Minibinder variants against an O-methyltransferase domain-containing protein

The target is an O-methyltransferase domain-containing protein from Agaricomycetes.

Target sequence: MGAKRVLEVGTLGGYSTIHLTQGLPEDGEMITLEISEAHAKVARENLAKAGIRNARVLVGNANESLRGLSTEEPFDLIFIDADKKSSPSYFLEAKRLVRKHGVIIMDNVVRKGWVADGGFACRPNPSRVIYPDDSSIEGVRTMLRMLKEDKEVEATTIATADKKGYDDFLYAIKL

Starting binder sequence: SRRRLRRFAERLLDVIRFILRILFGWDDVTIHVEYDEDERRLRVDVEDDRGRRPTFYVDTRFLDRN

Folding the sequences together gives this model.
Amino acid sequence: MGAKRVLEVGTLGGYSTIHLTQGLPEDGEMITLEISEAHAKVARENLAKAGIRNARVLVGNANESLRGLSTEEPFDLIFIDADKKSSPSYFLEAKRLVRKHGVIIMDNVVRKGWVADGGFACRPNPSRVIYPDDSSIEGVRTMLRMLKEDKEVEATTIATADKKGYDDFLYAIKL
Amino acid sequence: SRRRLRRFAERLLDVIRFILRILFGWDDVTIHVEYDEDERRLRVDVEDDRGRRPTFYVDTRFLDRN
């Protein structure tokens, strides 16, 4: 694929950021967005410890940071792993920022009823309904409805072989 | 359309190789792709250099709308 510019929405301590950046060529660039100053500080320290010089952590509200990014140097690949209620806005901004034929991946597209710990108690019985986080579910549903009619992208889900269907990625390519 | 499916699969393979390399360190992988017409999905089998063989399923029903 030869990706050189990568955007990550949701830094989460910098672990995935480090791995993504280590996979880039030396002239590649990573930008990662984090809302928490404290988490950004930790992520920058971890990047420095790993010897990474081609990654930047931008602190702030992700929607505001995304709107501030220029389309003059589009991204080859955008990873989104942040709050699901904002999935529609994150996807729209990613579509603006990604290059033609570039890729958008959204991690943790959780299907209703497929998580069974910490208060999510019912699955795999398909006749049962559990109450997920409503705003997260509505965010993902809204985004999927948008994608169904969007002629500028080709999008689908990628599921693991586990057949339980609880760990899906959204994969989209800009036409 | 078979042309759209082939183009999609080729692009998907590039992304899968990239993700496997950067997230899991799998540089020397063999990828086999098979289209299941009955389920309307791609089956992607990956064998890494350690003999691990993960399988992914990719829904292709979005192609029915175009």
């Amino acid at each position: 694929m030869g990706a050189k510019r990568v955007l990550e929405v949701g830094t989460l301590g910098g672990y995935s950021t480090i791995h993504l950046t280590q996979g880039l060529p030396e002239d590649g660039e990573m930008i990662t967005l984090e809302i928490s100053e404290a988490h950004a500080k930790v992520a920058r320290e971890n990047l420095a410890k790993a010897g990474i010089r081609n990654a930047r952590v931008l602190v702030g509200n992700a929607n505001e940071s995304l709107r501030g990014l220029s389309t003059e140097e589009p991204f080859d690949l955008i990873f989104i792993d942040a709050d699901k209620k904002s999935s529609p806005s994150y996807f729209l901004e990613a579509k603006r920022l990604v290059r033609k034929h570039g890729v958008i991946i959204m991690d943790n597209v959780v299907r209703k009823g497929w998580v069974a710990d910490g208060g999510f108690a019912c699955r795999p019985n398909p006749s049962r309904v559990i109450y997920p986080d409503d705003s997260s579910i509505e965010g993902v549903r809204t985004m999927l409805r948008m994608l169904k009619e969007d002629k500028e992208v080709e999008a689908t889900t990628i599921a693991t072989a586990d057949k339980k269907g609880y760990d899906d990625f959204l994969y989209a390519i800009k036409l | 359309s078979r042309r759209r499916l082939r183009r999609f699969a080729e692009r998907l393979l590039d992304v899968i190789r990239f993700i496997l390399r950067i997230l899991f360190g799998w540089d020397d992988v063999t990828i086999h792709v098979e289209y299941d017409e009955d389920e309307r999905r791609l089956r992607v089998d990956v064998e890494d250099d350690r003999g691990r063989r993960p399988t992914f399923y990719v829904d292709t029903r979005f192609l029915d709308r175009n």

All structures and binding effects here are computed predictions that experiments would have to confirm.

1. Q: What does P54R, in the binder's third strand, do to the starting design? A: The variant outperforms it in silico by a wide margin and becomes the best design so far. The start has no reliable placement on the target, whereas R54 hydrogen-bonds to target T160 and forms a salt bridge with target D162. Arginine plausibly anchors the strand, and replacing proline also restores a backbone NH.

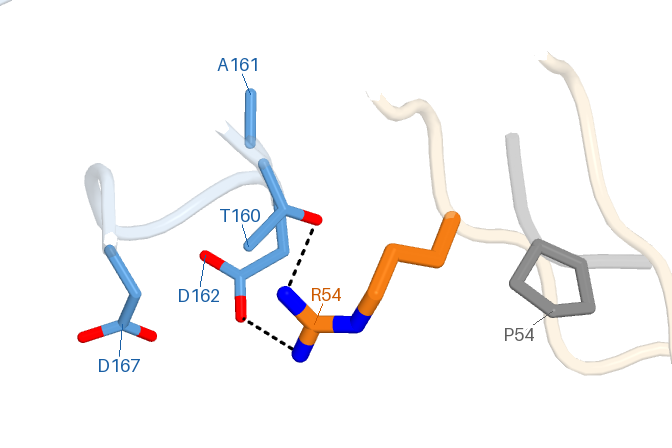
P54R near target T160 and D162, with the old side chain gray, the new one orange and target residues blue. Dashes in these pictures mark polar contacts in a single prediction; the text follows the consensus of the predictions, so the two can differ.

2. Q: How do R11H, L12F and R21K in the binder's first helix fare with F62K in its second? A: They underperform the best design so far in silico and are dropped. H11 still touches target I173 but lacks arginine's hydrogen bond to the target H101 backbone. Position 12 loses a backbone hydrogen bond to target Y171, and K62 gives up phenylalanine's packing on target T156. Any of these losses could contribute.

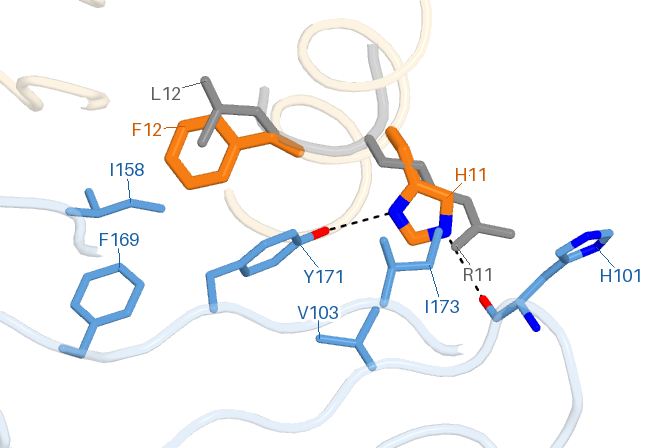
R11H and L12F with target H101, I158, Y171 and I173.

3. Q: What follows from R54Y in the binder's third strand and F62N in its second helix? A: The pair badly underperforms in silico and is discarded. The binder no longer docks convincingly. Tyrosine cannot reproduce the salt bridge to target D162, and asparagine removes the ring that lay against target T156. The first variant makes losing R54 a likely cause, though F62N may share the blame.

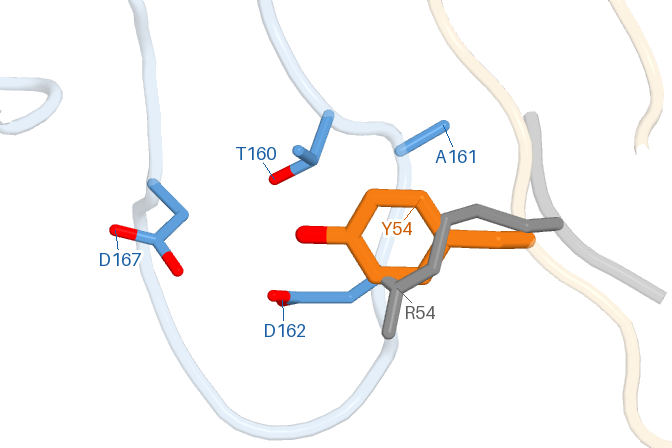
R54Y beside target T160 and D162.

4. Q: How does the binder respond to F8D and F24W, both in its first helix? A: In silico it underperforms, so neither change stays. F8 rests against target E154, T156, Y171 and I173, while D8 abandons that packing and puts a negative charge near E154. This probably outweighs the fuller contact W24 makes with target T160, D167 and F169.

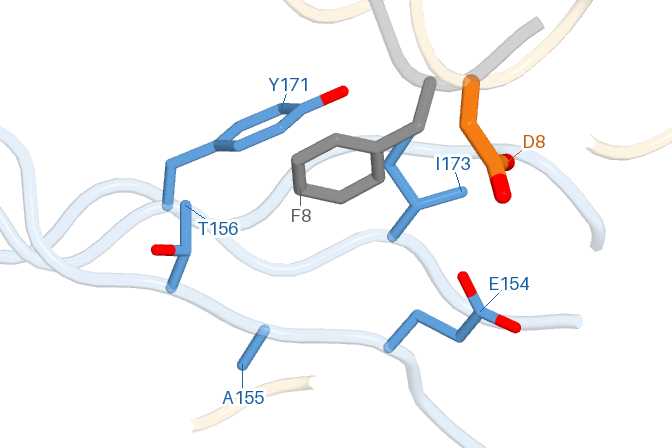
F8D among target E154, T156, Y171 and I173.

5. Q: What comes of the first-helix changes R4N and I19Q? A: This variant underperforms heavily in silico and is set aside. No dependable binding arrangement emerges. Asparagine cannot keep R4's salt bridge with target E154, and polar glutamine replaces an isoleucine that leans on target F169. Either loss might unseat the helix.

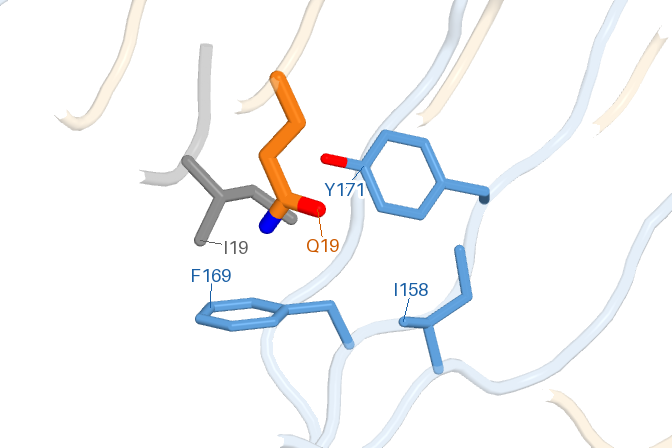
I19Q near target I158, F169 and Y171.

6. Q: What happens with F24Y in the binder's first helix and R41V in its second strand? A: Together they outperform the best design so far in silico, and both carry forward. F24 only grazes target T160 and D167, but tyrosine adds a hydroxyl and hydrogen-bonds to D167. V41 brushes target A121 and R123, and binder E39 and R61 also gain contact with R123. The bond to D167 is a plausible benefit, though its share is not isolated.

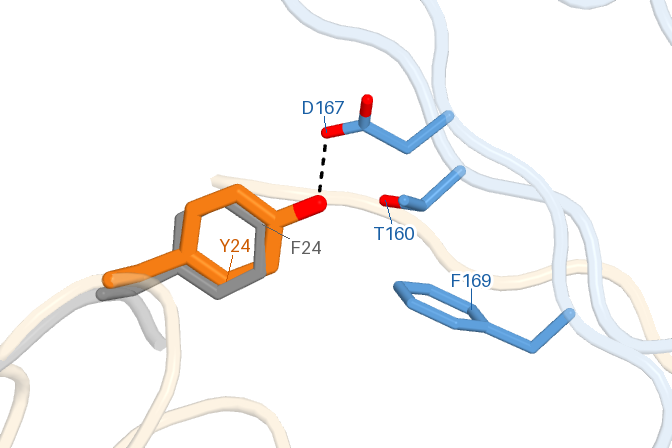
F24Y with target T160, D167 and F169.

7. Q: Where do the first-helix changes D14L and Y24F, the loop change E39W and the second-helix change F62H leave the binder? A: It underperforms in silico, and the previous sequence stands. F24 forfeits the hydrogen bond to target D167, and W39 swaps a backbone hydrogen bond to target R123 for packing. L14 makes no lasting contact, while H62 still meets target E154 and T156 and adds A155. The result fits a useful hydroxyl at position 24 without proving it.

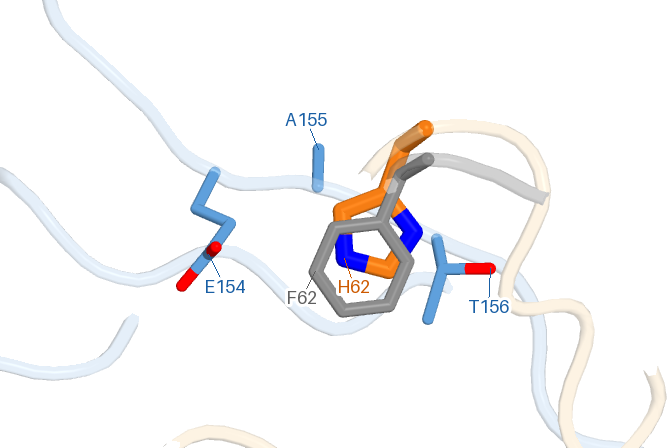
F62H alongside target E154, A155 and T156.

8. Q: What is the effect of combining L12T (first helix), E39R (loop), Y57W (third strand) and F62V (second helix)? A: The combination outperforms in silico and becomes the best design so far. L12 only skims target I158, whereas T12 hydrogen-bonds to target Y171 and packs against it. The charge reversal at 39 brings a salt bridge with target D117 and contact with target C122. W57 keeps tyrosine's backbone pairing with target A159 and spreads its larger ring over target F120, T160 and A161. V62 retains target E154 but lets go of T156. No single change can take the credit.

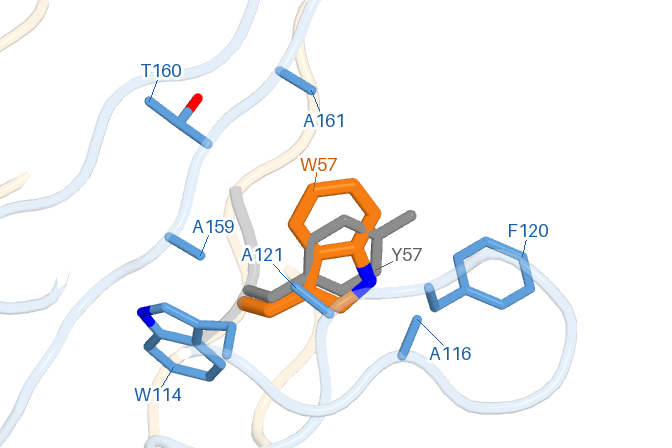
Y57W near target F120, A159, T160 and A161.

9. Q: How do D14E in the binder's first helix and R39P in its loop compare? A: They underperform in silico and are not kept. Proline loses the salt bridge to target D117 and the contact with C122, and binder W57 comes away from target F120. Position 14 gives up only a faint touch on target M1, so the loop change is the likelier cause.

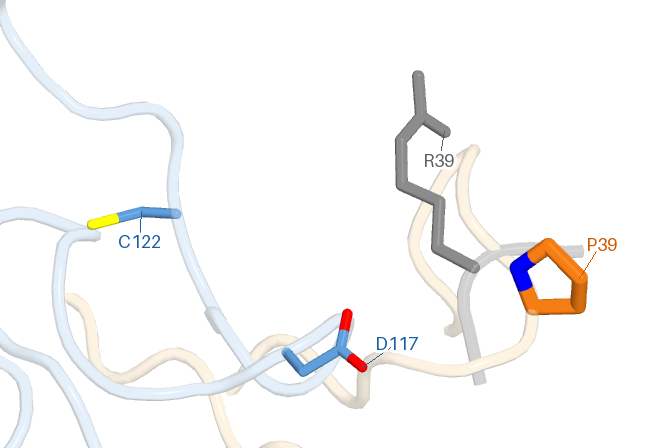
R39P with target D117 and C122.

10. Q: What does L23M do in the binder's first helix? A: It performs about equally in silico, and leucine stays. L23 lies against target F79 and F169, while methionine keeps only F169. This aromatic patch seems to tolerate either hydrophobic side chain.

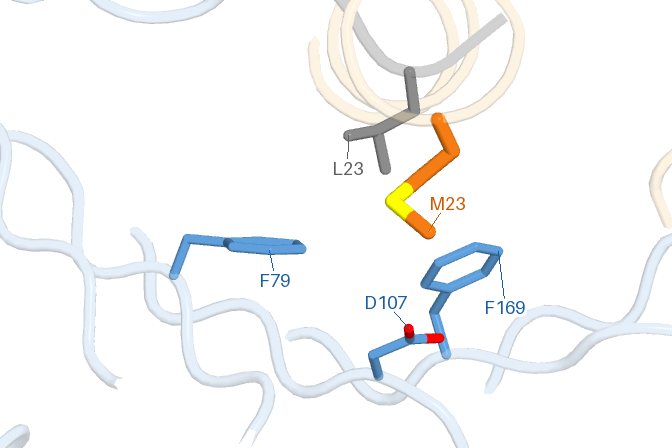
L23M near target F79 and F169.

11. Q: And F56V, in the binder's third strand? A: Valine underperforms in silico, so phenylalanine remains. The ring covers target I158 and T160, which the shorter valine hardly reaches, and neighboring W57 loses target F120. Added packing by binder Y24 does not make up the difference. Although valine suits strands, this position appears to need more bulk.

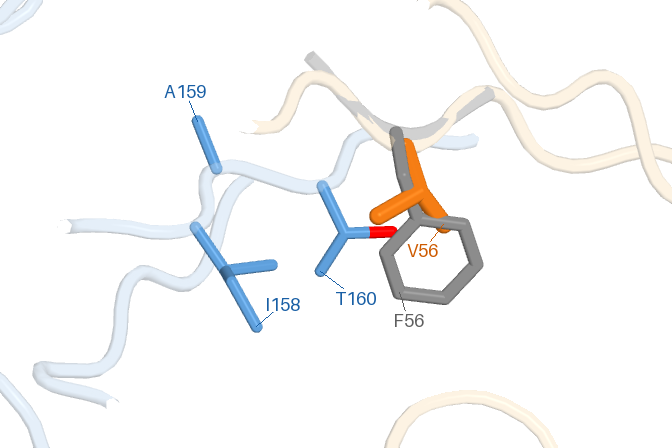
F56V opposite target I158, A159 and T160.

12. Q: What results from I16Y in the binder's first helix and V62I in its second? A: The variant underperforms by a large margin in silico and is dropped. Y16 merely grazes target I158, as isoleucine does. Position 62 shifts from target E154 to A155 and T156, and binder L23 loses target F79. These modest rearrangements do not explain so large a decline.

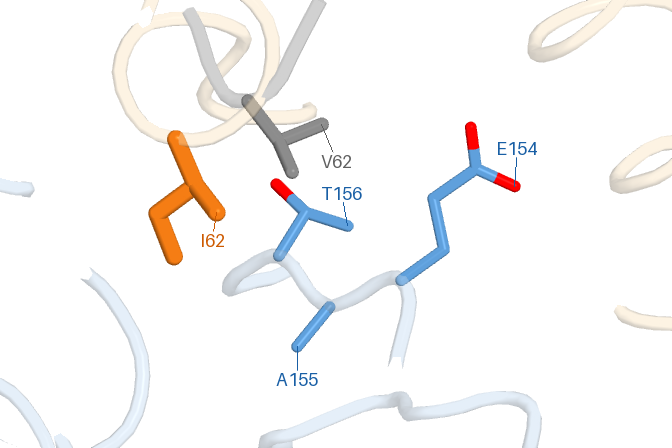
V62I beside target E154, A155 and T156.

13. Q: How does V58A, in the binder's third strand, fare? A: Alanine outperforms valine in silico, giving a new best design so far. V58 packs against target I158, whereas A58 only lightly touches T157 and I158. Contacts alone do not account for the gain, but a smaller side chain may let the strand or nearby helices settle more comfortably.

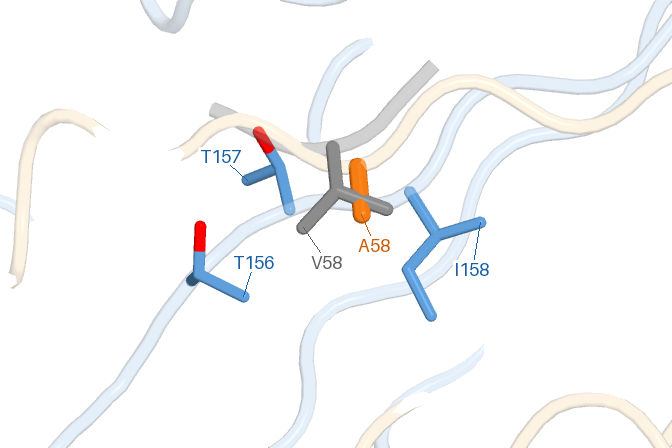
V58A with target T156, T157 and I158.

14. Q: What do V15D and I19L (first helix), F56R (third strand) and R61K (second helix) do together? A: They underperform severely in silico, and none is retained. The binder has no credible docked position. V15 nestles among target M1, I105 and Y171, where aspartate would be costly to bury, and R56 puts a charge where a ring covered target I158. These look harsher than the conservative changes at 19, by target F169, and 61, by target R123, but the effects cannot be separated.

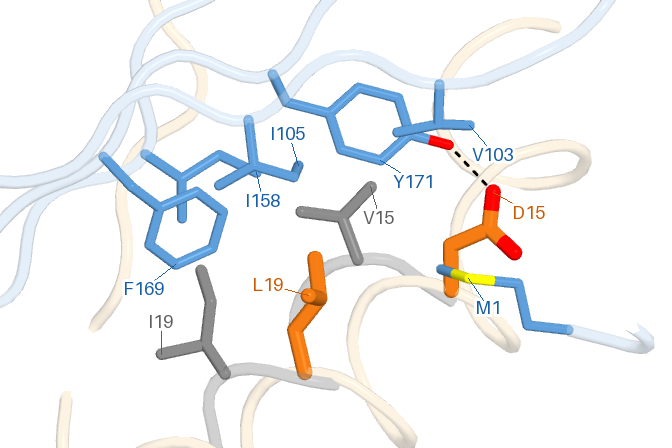
V15D and I19L near target M1, I105, F169 and Y171.

15. Q: What is the effect of D14A in the binder's first helix? A: In silico the two versions run roughly level, and aspartate is kept. Both residues just brush target M1, suggesting that this position contributes little. Binder F18 loses contact with target F79 at no evident cost.

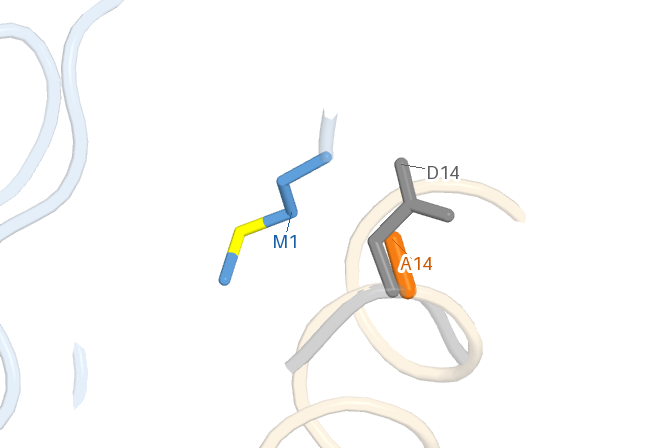
D14A next to target M1.

16. Q: What about I22V, in the same helix? A: The variant roughly matches the best design so far in silico and is not adopted. Isoleucine contacts target S16, H19 and L20, while valine keeps H19 and L20. The extra reach to S16 appears dispensable.

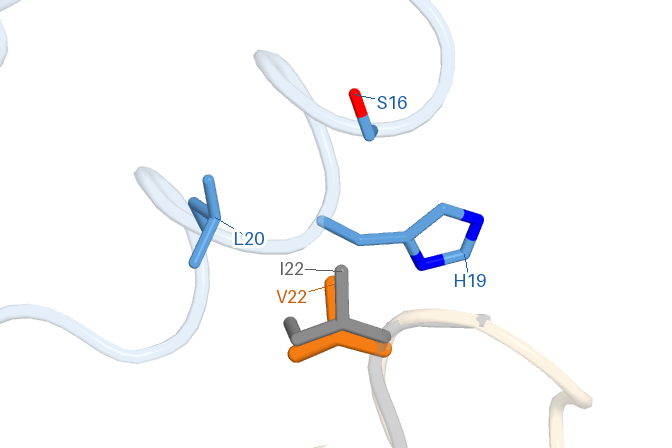
I22V with target S16, H19 and L20.

The best design overall is variant 13, carrying L12T, F24Y, E39R, R41V, P54R, Y57W, V58A and F62V. It far outperforms the start in silico, and its interface is predicted with confidence.

Final binder sequence: SRRRLRRFAERTLDVIRFILRILYGWDDVTIHVEYDEDRRVLRVDVEDDRGRRRTFWADTRVLDRN

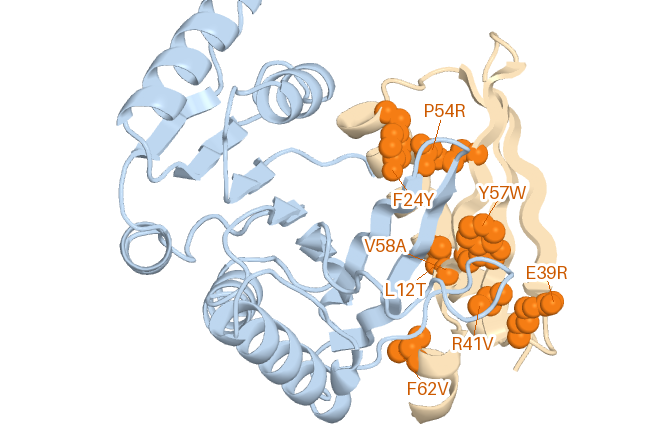
The final complex, with the target pale blue, the binder pale orange and side chains that differ from the start as orange spheres.

The predictions favor a binder whose third strand pairs with the target's, through backbone hydrogen bonds from binder W57 to target A159 and from binder D59 to target T157. Single changes support arginine at 54, reaching target T160 and D162, a bulky ring at 56 over target I158, and small alanine at 58.

They also favor a hydrophobic face on the first helix, with binder F8, V15, F18, I19, I22 and L23 covering a surface that includes target M1, L20, F79, I105, T156 and F169. Polar partners border it: binder R4 and R11 for target E154, T12 for target Y171, and Y24 for target D167. T12, Y24, W57 and R39 are supported only through combined changes, and in the final model R39 makes a backbone hydrogen bond to target R123 in place of its earlier salt bridge.

Position 14 seems permissive, and 22 and 23 accept the similar hydrophobic residues tried. The predictions argue against losing R54 or shrinking F56 and, less directly, against proline at 39 or charged or polar side chains at 8, 15 and 19.